Nanobody Replacements at a DUF3343 Protein Interface

The target is a DUF3343 domain-containing protein from Coprothermobacter proteolyticus.

Target sequence, possibly a single domain: MEQHSTSGYYLITFPSVHHAMAFEDKARNGPLVFQLIPVPREISSSCGVAAKVQHITKEELLQLLREYNLSFSGVYFYADDGFSKPQRVL

Starting binder, a 120-residue nanobody: QVQLQESGGGLVQAGGSLRLSCAASGSTSNIVNMGWYRQAPGKQRELVAHSDREGKAIYADSVKGRFTISRDNAKNTVYLQMNSLKPEDTAVYYCNAVVRLSRSERTRYWGQGTQVTVSS

In silico complex, binder last:
Amino acid sequence: MEQHSTSGYYLITFPSVHHAMAFEDKARNGPLVFQLIPVPREISSSCGVAAKVQHITKEELLQLLREYNLSFSGVYFYADDGFSKPQRVL
Amino acid sequence: QVQLQESGGGLVQAGGSLRLSCAASGSTSNIVNMGWYRQAPGKQRELVAHSDREGKAIYADSVKGRFTISRDNAKNTVYLQMNSLKPEDTAVYYCNAVVRLSRSERTRYWGQGTQVTVSS
């Protein structure tokens, strides 16, 4: 039986740096709690920018991505349990 | 550092109207966004509406045309005018504020919620 809420954060990846900057511009004064960071090596071997999003459920994040009409290439969940690998959720 | 107090909830007949208020206190100069979420029993919390400091608003599709978010900057208060209410709008409504802590760090504050019940 899976838990409904696992502590952790989401990582949004983008097709290009330009898409990441467009995300930042649209989300700058929005409801998301986010920080731009380098894409982790385990997700992509190429350089890039990702958005780390905290304090949100999967369902809230997906609603906000849809409502903002934000472009992205993937969404990953990072659990705070110290054991789990990131899981692609989109 | 920011405290949010909702008011204006209650019981109303379908088709009726309510106006919710959320007063912010504390370190309000760093608030970049305020908004409303709702949670019905057994459901996930969902976005209803939010507004930035300049008044740019975004709404969930389910409330567009019926709900209006507005702001009184002098009172650090955000409002949600809810018209043409439906039983499906029944939920606890939570005020939310996004606060910038630094150039690269943000956090969220939540109010305690106010119940809205729409009878058929």

The site on the target centres on the loop from R28 to V33. Around it lie helical residues D25 to A27, strand residues F34 and Q35, a loop bearing H55 and I56, and a helical face presenting E59, E60, Q63, L64, E67 and Y68.

Every structure and outcome here is computed, and none comes from measurement. Numbering runs sequentially along each chain, without an antibody scheme. All replacements are in the binder, and each variant is built on and compared with the baseline, the best design so far.

1. True or false: N33Q+Y59G+T107D would outperform the baseline in binding the target. Prediction: false, it would fall far short. In CDR1, binder N33 lies against target N29 and G30 and hydrogen-bonds to the N29 backbone. Binder Y59 in CDR2 only grazes target E67, as T107 in CDR3 does target V33 and H55. The variant cannot be placed reliably, so its contacts are unknown. Glutamine may be too long to sit beside the loop, but any of the replacements could be responsible. The baseline stays.

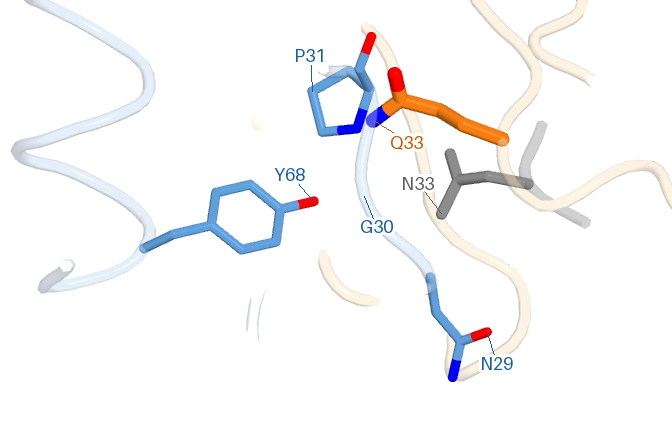
N33Q is shown with the old side chain in gray, the new one in orange, and target N29, G30, P31 and Y68 in blue. The close-ups each come from a single predicted structure, whose polar contacts are dashed; some don't hold up in repeat predictions, and the text doesn't count them.

2. What is the binding outcome of T107N? Prediction: no meaningful shift. Asparagine, like threonine, is small and polar and only brushes target V33 and H55. Elsewhere, binder V32 takes over from N33 in resting against target N29, and binder R108 gains a hydrogen bond to the target P31 backbone while binder L47 loses its bond to target Q63. These exchanges may roughly cancel, and the baseline is unchanged.

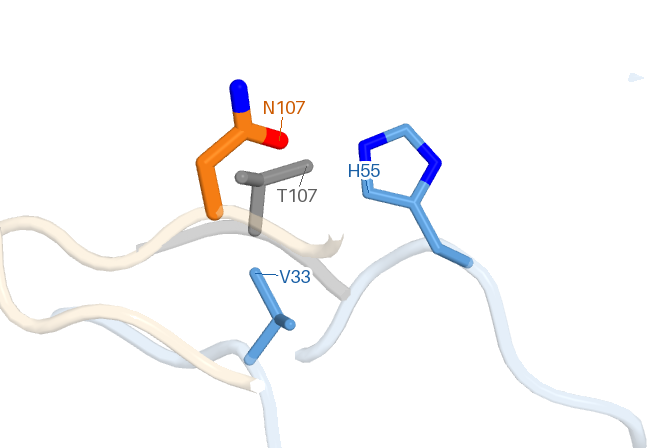
T107N is shown beside target V33 and H55.

3. How is binding affected by K56R+R108K? Prediction: hardly at all. In CDR2, binder K56 has no steady partner, and arginine only just reaches target N29. In CDR3, lysine at 108 gives up arginine's hydrogen bond to the target H55 backbone but keeps the contact with target V33 and the salt bridge to E60. Either long, positive side chain seems to serve here. Neither replacement is adopted.

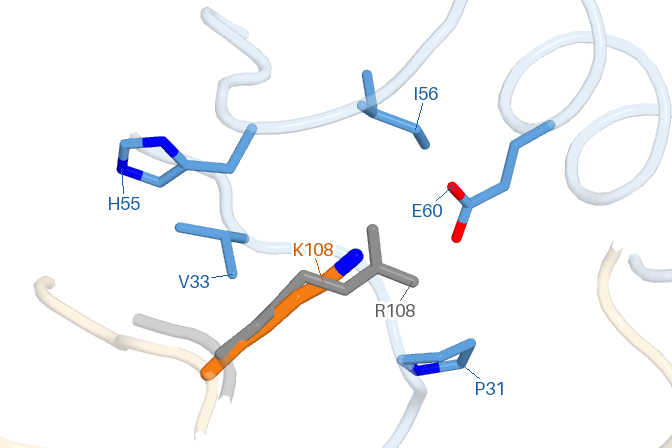
R108K is shown among target P31, V33, H55, I56 and E60.

4. Does N33S+K56R+T107N still hold onto the target as well as before? Prediction: yes, and even better. Serine keeps the hydrogen bond to the target N29 backbone and the contact with G30, but no longer presses against N29. Binder R56 and N107 touch the target only lightly, and binder H50 loses its contacts with target Y68. Since K56R and T107N both appear in neutral variants, a better fit of the smaller serine is a reasonable inference, though N33S is not tested alone. This variant becomes the baseline.

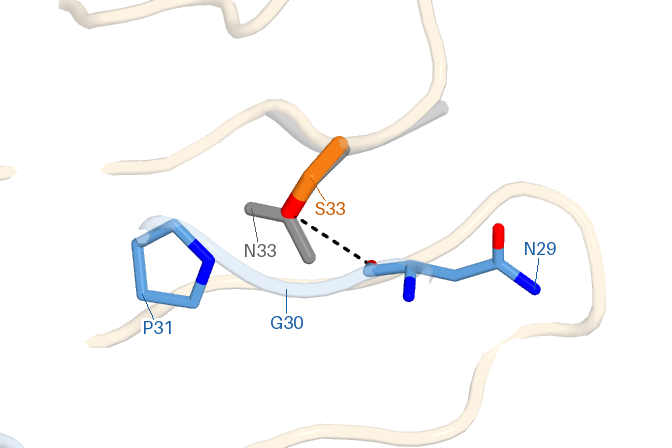
N33S is shown next to target N29, G30 and P31.

5. Is I58W+R106Y expected to increase affinity for the target? Prediction: no, a decrease is expected. In CDR2, tryptophan meets the same target residues as isoleucine, E67 and Y68. In CDR3, tyrosine trades arginine's hydrogen bond to the target R28 backbone for contact with target V33 and a main-chain bond to H55. Binder S33 also loses its bond to target N29, so the bulky rings may disturb how the binder sits on the loop. The baseline stands.

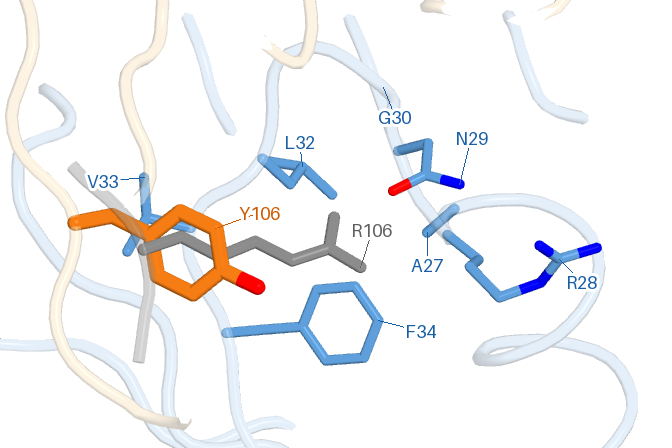
R106Y is shown with target residues including R28, N29, V33 and F34.

6. What is your call on Y59M: keep, cut or indifferent? Prediction: indifferent, as binding is flat. Tyrosine and methionine both merely skim target E67, which suggests that the aromatic ring and its hydroxyl add little to the interface. The baseline retains tyrosine.

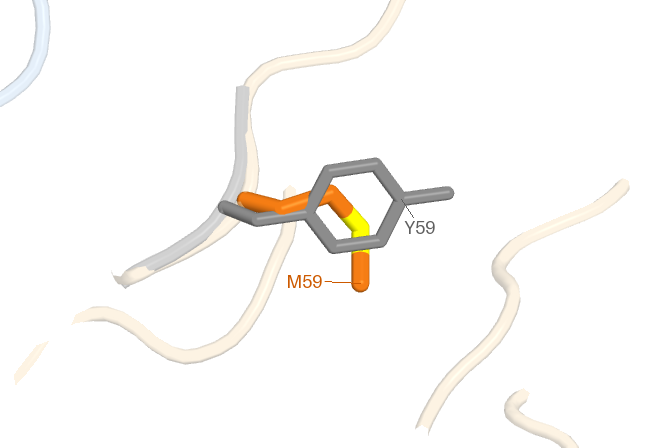
Y59M is shown with no target residue close enough to draw.

7. True or false: I58M+Y59K would bind the target better than the baseline. Prediction: false, it would underperform. Methionine preserves isoleucine's contacts with target E67 and Y68. Lysine, like tyrosine, scarcely reaches target E67 and forms no salt bridge with it. The bond from binder S33 to target N29 disappears again. Both variants that replace I58 share this loss, hinting that the compact, branched isoleucine helps position the binder, although neither isolates it. Both replacements are dropped.

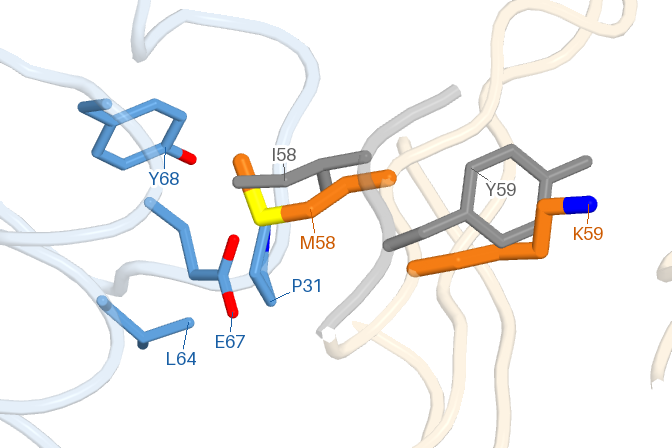
I58M+Y59K is shown with target P31, L64, E67 and Y68.

8. What is the binding outcome of R106Q+R108K? Prediction: a large improvement. Glutamine at 106 gives up the bond to the target R28 backbone and settles against target V33. Lysine at 108 keeps the contact with target V33 and the bond to the H55 backbone, and also leans on H55, though the salt bridge to target E60 is absent in this model. Binder I58 gains contact with target P31, and binder N107 with target H55. The shorter side chains may let CDR3 lie more snugly. The earlier tie involving R108K points toward R106Q or the combination, without settling which. The pair enters the baseline.

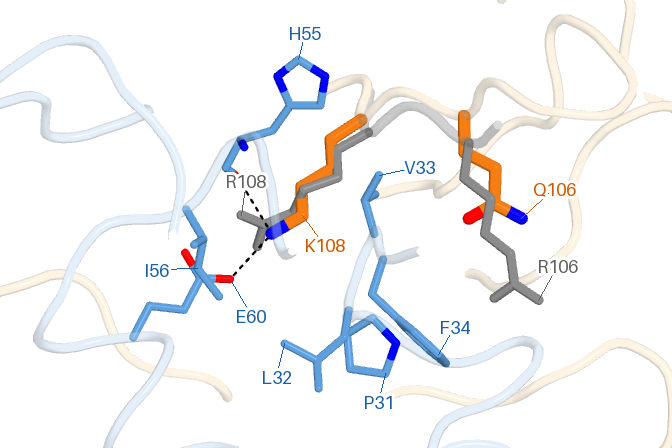
R106Q+R108K is shown with target residues including V33, F34, H55 and E60.

9. How is binding affected by D52N+R56Y+R103P? Prediction: negatively, and by a lot. In the current baseline, binder R56 hydrogen-bonds to the backbone of target D25, K26 and R28, whereas tyrosine finds no steady partner. Asparagine at 52 in CDR2 rests on target N29 as aspartate does. Proline at 103 in CDR3 brushes target Q35, where arginine has no lasting contact. Binder R45 also loses a salt bridge to target E60. Arginine can donate to several backbone carbonyls at once, so losing R56 is a plausible cause, though proline could also strain CDR3. The variant is set aside.

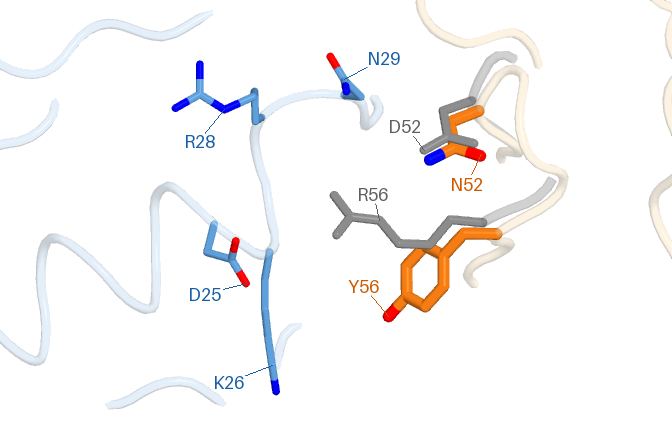
D52N+R56Y is shown beside target D25, K26, R28 and N29.

10. Does V32L+V98T hold onto the target as well as the baseline does? Prediction: no, it holds on far less well. Leucine in CDR1 makes fuller contact with target N29 than valine does. In CDR3, binder V98 lies against target P31 and V33; threonine keeps P31 and bonds to its backbone but loses V33. Framework contacts from binder Q44 to target E59 and from binder L47 to target Q63 also go. A hydroxyl may be poorly suited to this nonpolar patch, or the larger leucine may push the binder out of place. Neither is kept.

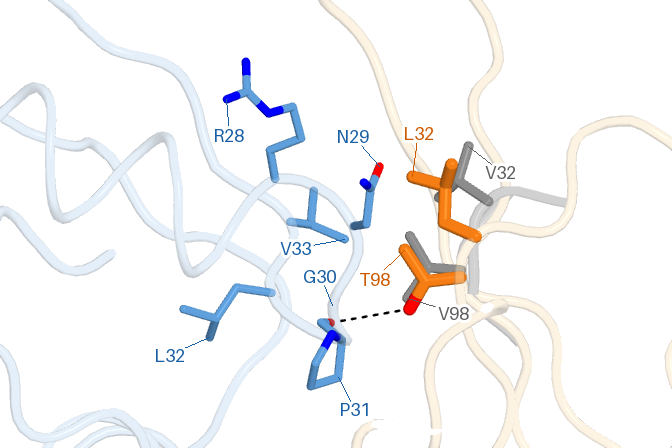
V32L+V98T is shown along the target loop from R28 to V33.

11. Is S104N expected to raise the binder's affinity? Prediction: no, it should stay about the same. Serine and asparagine at this CDR3 position both just graze target Q35, so this looks like an exchange of small polar groups at the rim of the site. The baseline keeps serine.

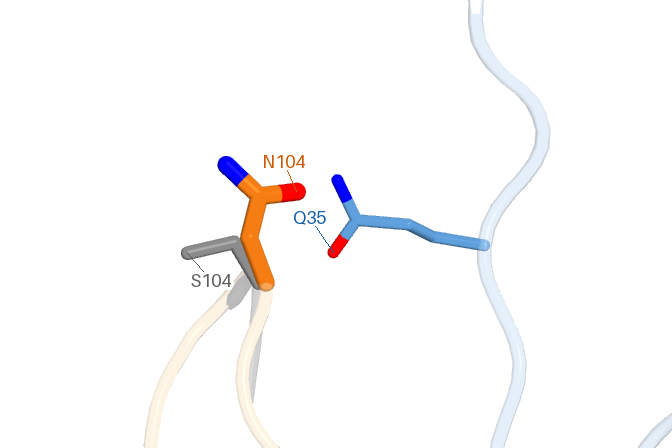
S104N is shown near target Q35.

12. Keep, cut or indifferent: what is the call on H50I+D52T+N107L? Prediction: cut, as binding worsens sharply. Isoleucine at 50 in CDR2 retains histidine's contact with target P31. Threonine only skims target N29 to P31, where aspartate sits firmly against N29, and leucine loses asparagine's contact with target H55. The binder shifts, and its Q44 and L47 lose their hold on target E59, Q63 and L64. The original polar residues may help set the orientation, but their roles cannot be separated. The baseline stays.

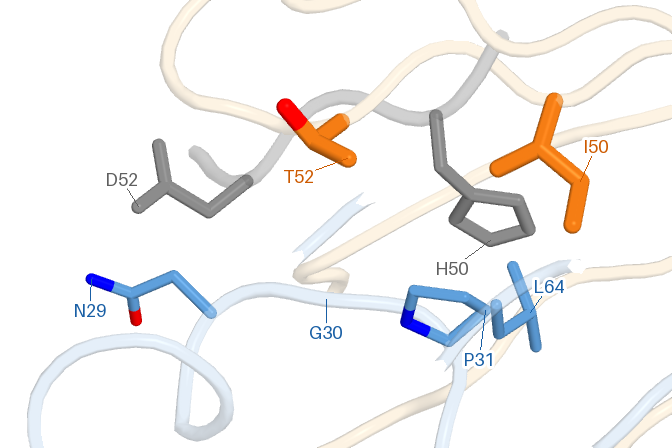
H50I+D52T is shown with target N29, G30, P31 and L64.

13. True or false: Y59V would outperform the baseline in binding the target. Prediction: true, it would. Valine makes only the same glancing approach to target E67 as tyrosine, so the contacts do not explain the gain. Methionine is neutral here in an earlier baseline, which suggests that removing the ring is not enough. Perhaps valine, a β-branched residue that favors strands, steadies the binder's own structure. Y59V joins the baseline.

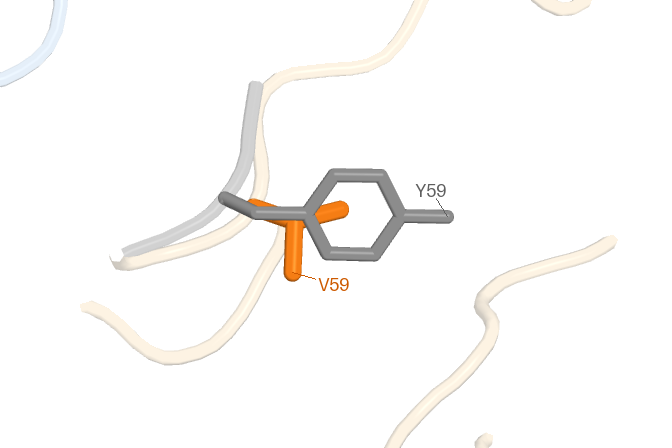
Y59V is shown with no target residue near enough to appear.

14. What is the binding outcome of S33L+D52L+S104N? Prediction: a large reduction. Leucine at 33 touches target G30 and P31 but cannot make serine's hydrogen bond to the N29 backbone. Leucine at 52 leaves target N29 for Y68, while position 104 remains peripheral. The binder moves, and both its I58 and V98 come off target P31. Since S104N alone is neutral, the leucines are the likelier cause, perhaps by crowding a loop that offers polar backbone groups. Nothing is carried forward.

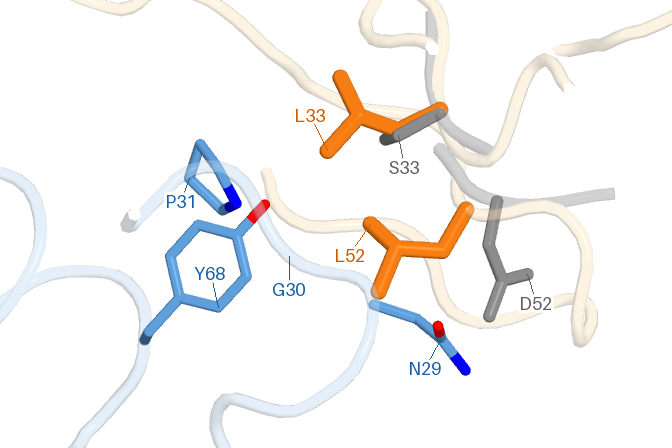
S33L+D52L is shown with target N29, G30, P31 and Y68, with the old binder laid onto the new pose.

15. How is binding affected by S33E? Prediction: very negatively. Serine fits against target G30 and bonds to the N29 backbone, whereas the glutamate variant yields no trustworthy arrangement of the complex. This single replacement shows that position 33 is sensitive. Glutamate is longer, is negatively charged and cannot donate a hydrogen bond, so both size and chemistry may count against it. Serine stays.

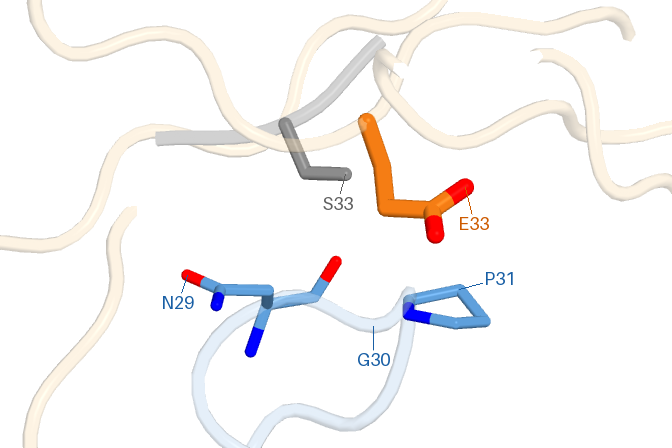
S33E is shown beside target N29, G30 and P31.

16. Does D52N+R56Y+K108I still grip the target as well as before? Prediction: no, far less well. Position 52 keeps its contact with target N29, but tyrosine forfeits arginine's bonds to the backbone of target D25 and K26. In this baseline, binder K108 both bonds to the target H55 backbone and forms a salt bridge with E60. Isoleucine touches target V33 and H55 but can make neither polar interaction, and the binder shifts. Losing these positive anchors probably matters, although D52N is common to both R56Y variants and cannot be cleared. The baseline is retained.

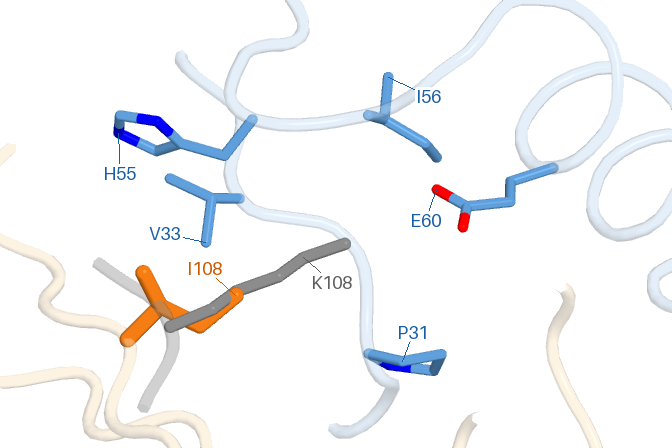
K108I is shown among target P31, V33, H55, I56 and E60.

17. Is V98T+S104E expected to increase affinity? Prediction: no, a large decrease is expected. Threonine keeps valine's contact with target P31 and again adds a bond to its backbone, while glutamate, like serine, hardly reaches target Q35. The binder shifts, with its R100 engaging target R28 and L32, while its I58 leaves target P31 and its N107 and K108 lose contacts with target H55. Both V98T variants fare badly, suggesting that the extra hydrogen bond comes at the expense of overall fit, though V98T is never tested alone. The variant is dropped.

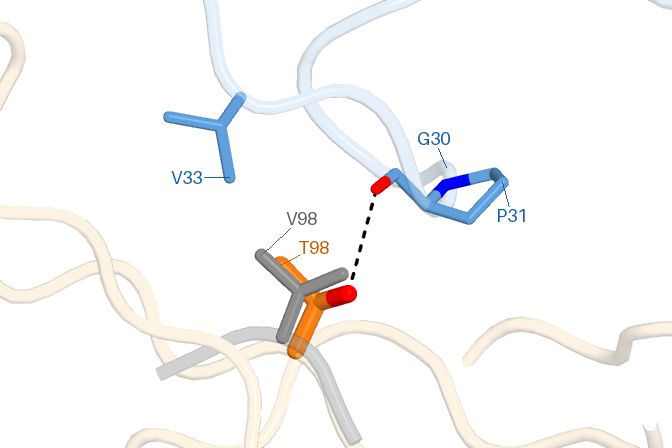
V98T is shown with target G30, P31 and V33.

The best design overall is variant 13, which carries N33S+K56R+Y59V+R106Q+T107N+R108K. It is predicted to bind far better than the starting nanobody, and its interface is modelled with confidence.

Final sequence: QVQLQESGGGLVQAGGSLRLSCAASGSTSNIVSMGWYRQAPGKQRELVAHSDREGRAIVADSVKGRFTISRDNAKNTVYLQMNSLKPEDTAVYYCNAVVRLSRSEQNKYWGQGTQVTVSS

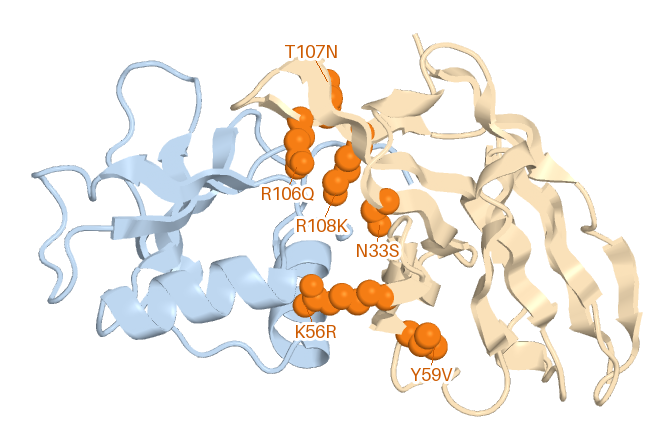
The whole final complex is shown with the target in pale blue, the binder in pale orange, and the side chains that differ from the start as orange spheres.

So what does this target want from a binder? At its central loop, the predictions favor a small hydrogen-bond donor at binder position 33, with serine reaching the target N29 backbone. Binder V32 and D52 flank target N29, while binder H50 and the compact, nonpolar I58 and V98 surround target P31.

On one side of that loop, the predictions favor binder R56 for the backbone of target D25 and K26. On the other, they favor binder Q106 against target V33, binder N107 against target H55, and a long, positive residue at 108 to reach the target H55 backbone and E60. The binder's framework residues Y37, Q44, L47 and D61, none of them varied, cover the target's helical face. Valine is preferred at binder position 59 despite making almost no contact.

The predictions argue against glutamate at binder position 33. Less certainly, because the evidence comes from combined replacements, they also argue against other long side chains there, replacing D52 or I58, threonine at 98, and uncharged residues at 56 and 108. Across these variants, a new contact tends not to pay off when the binder shifts away from its existing ones.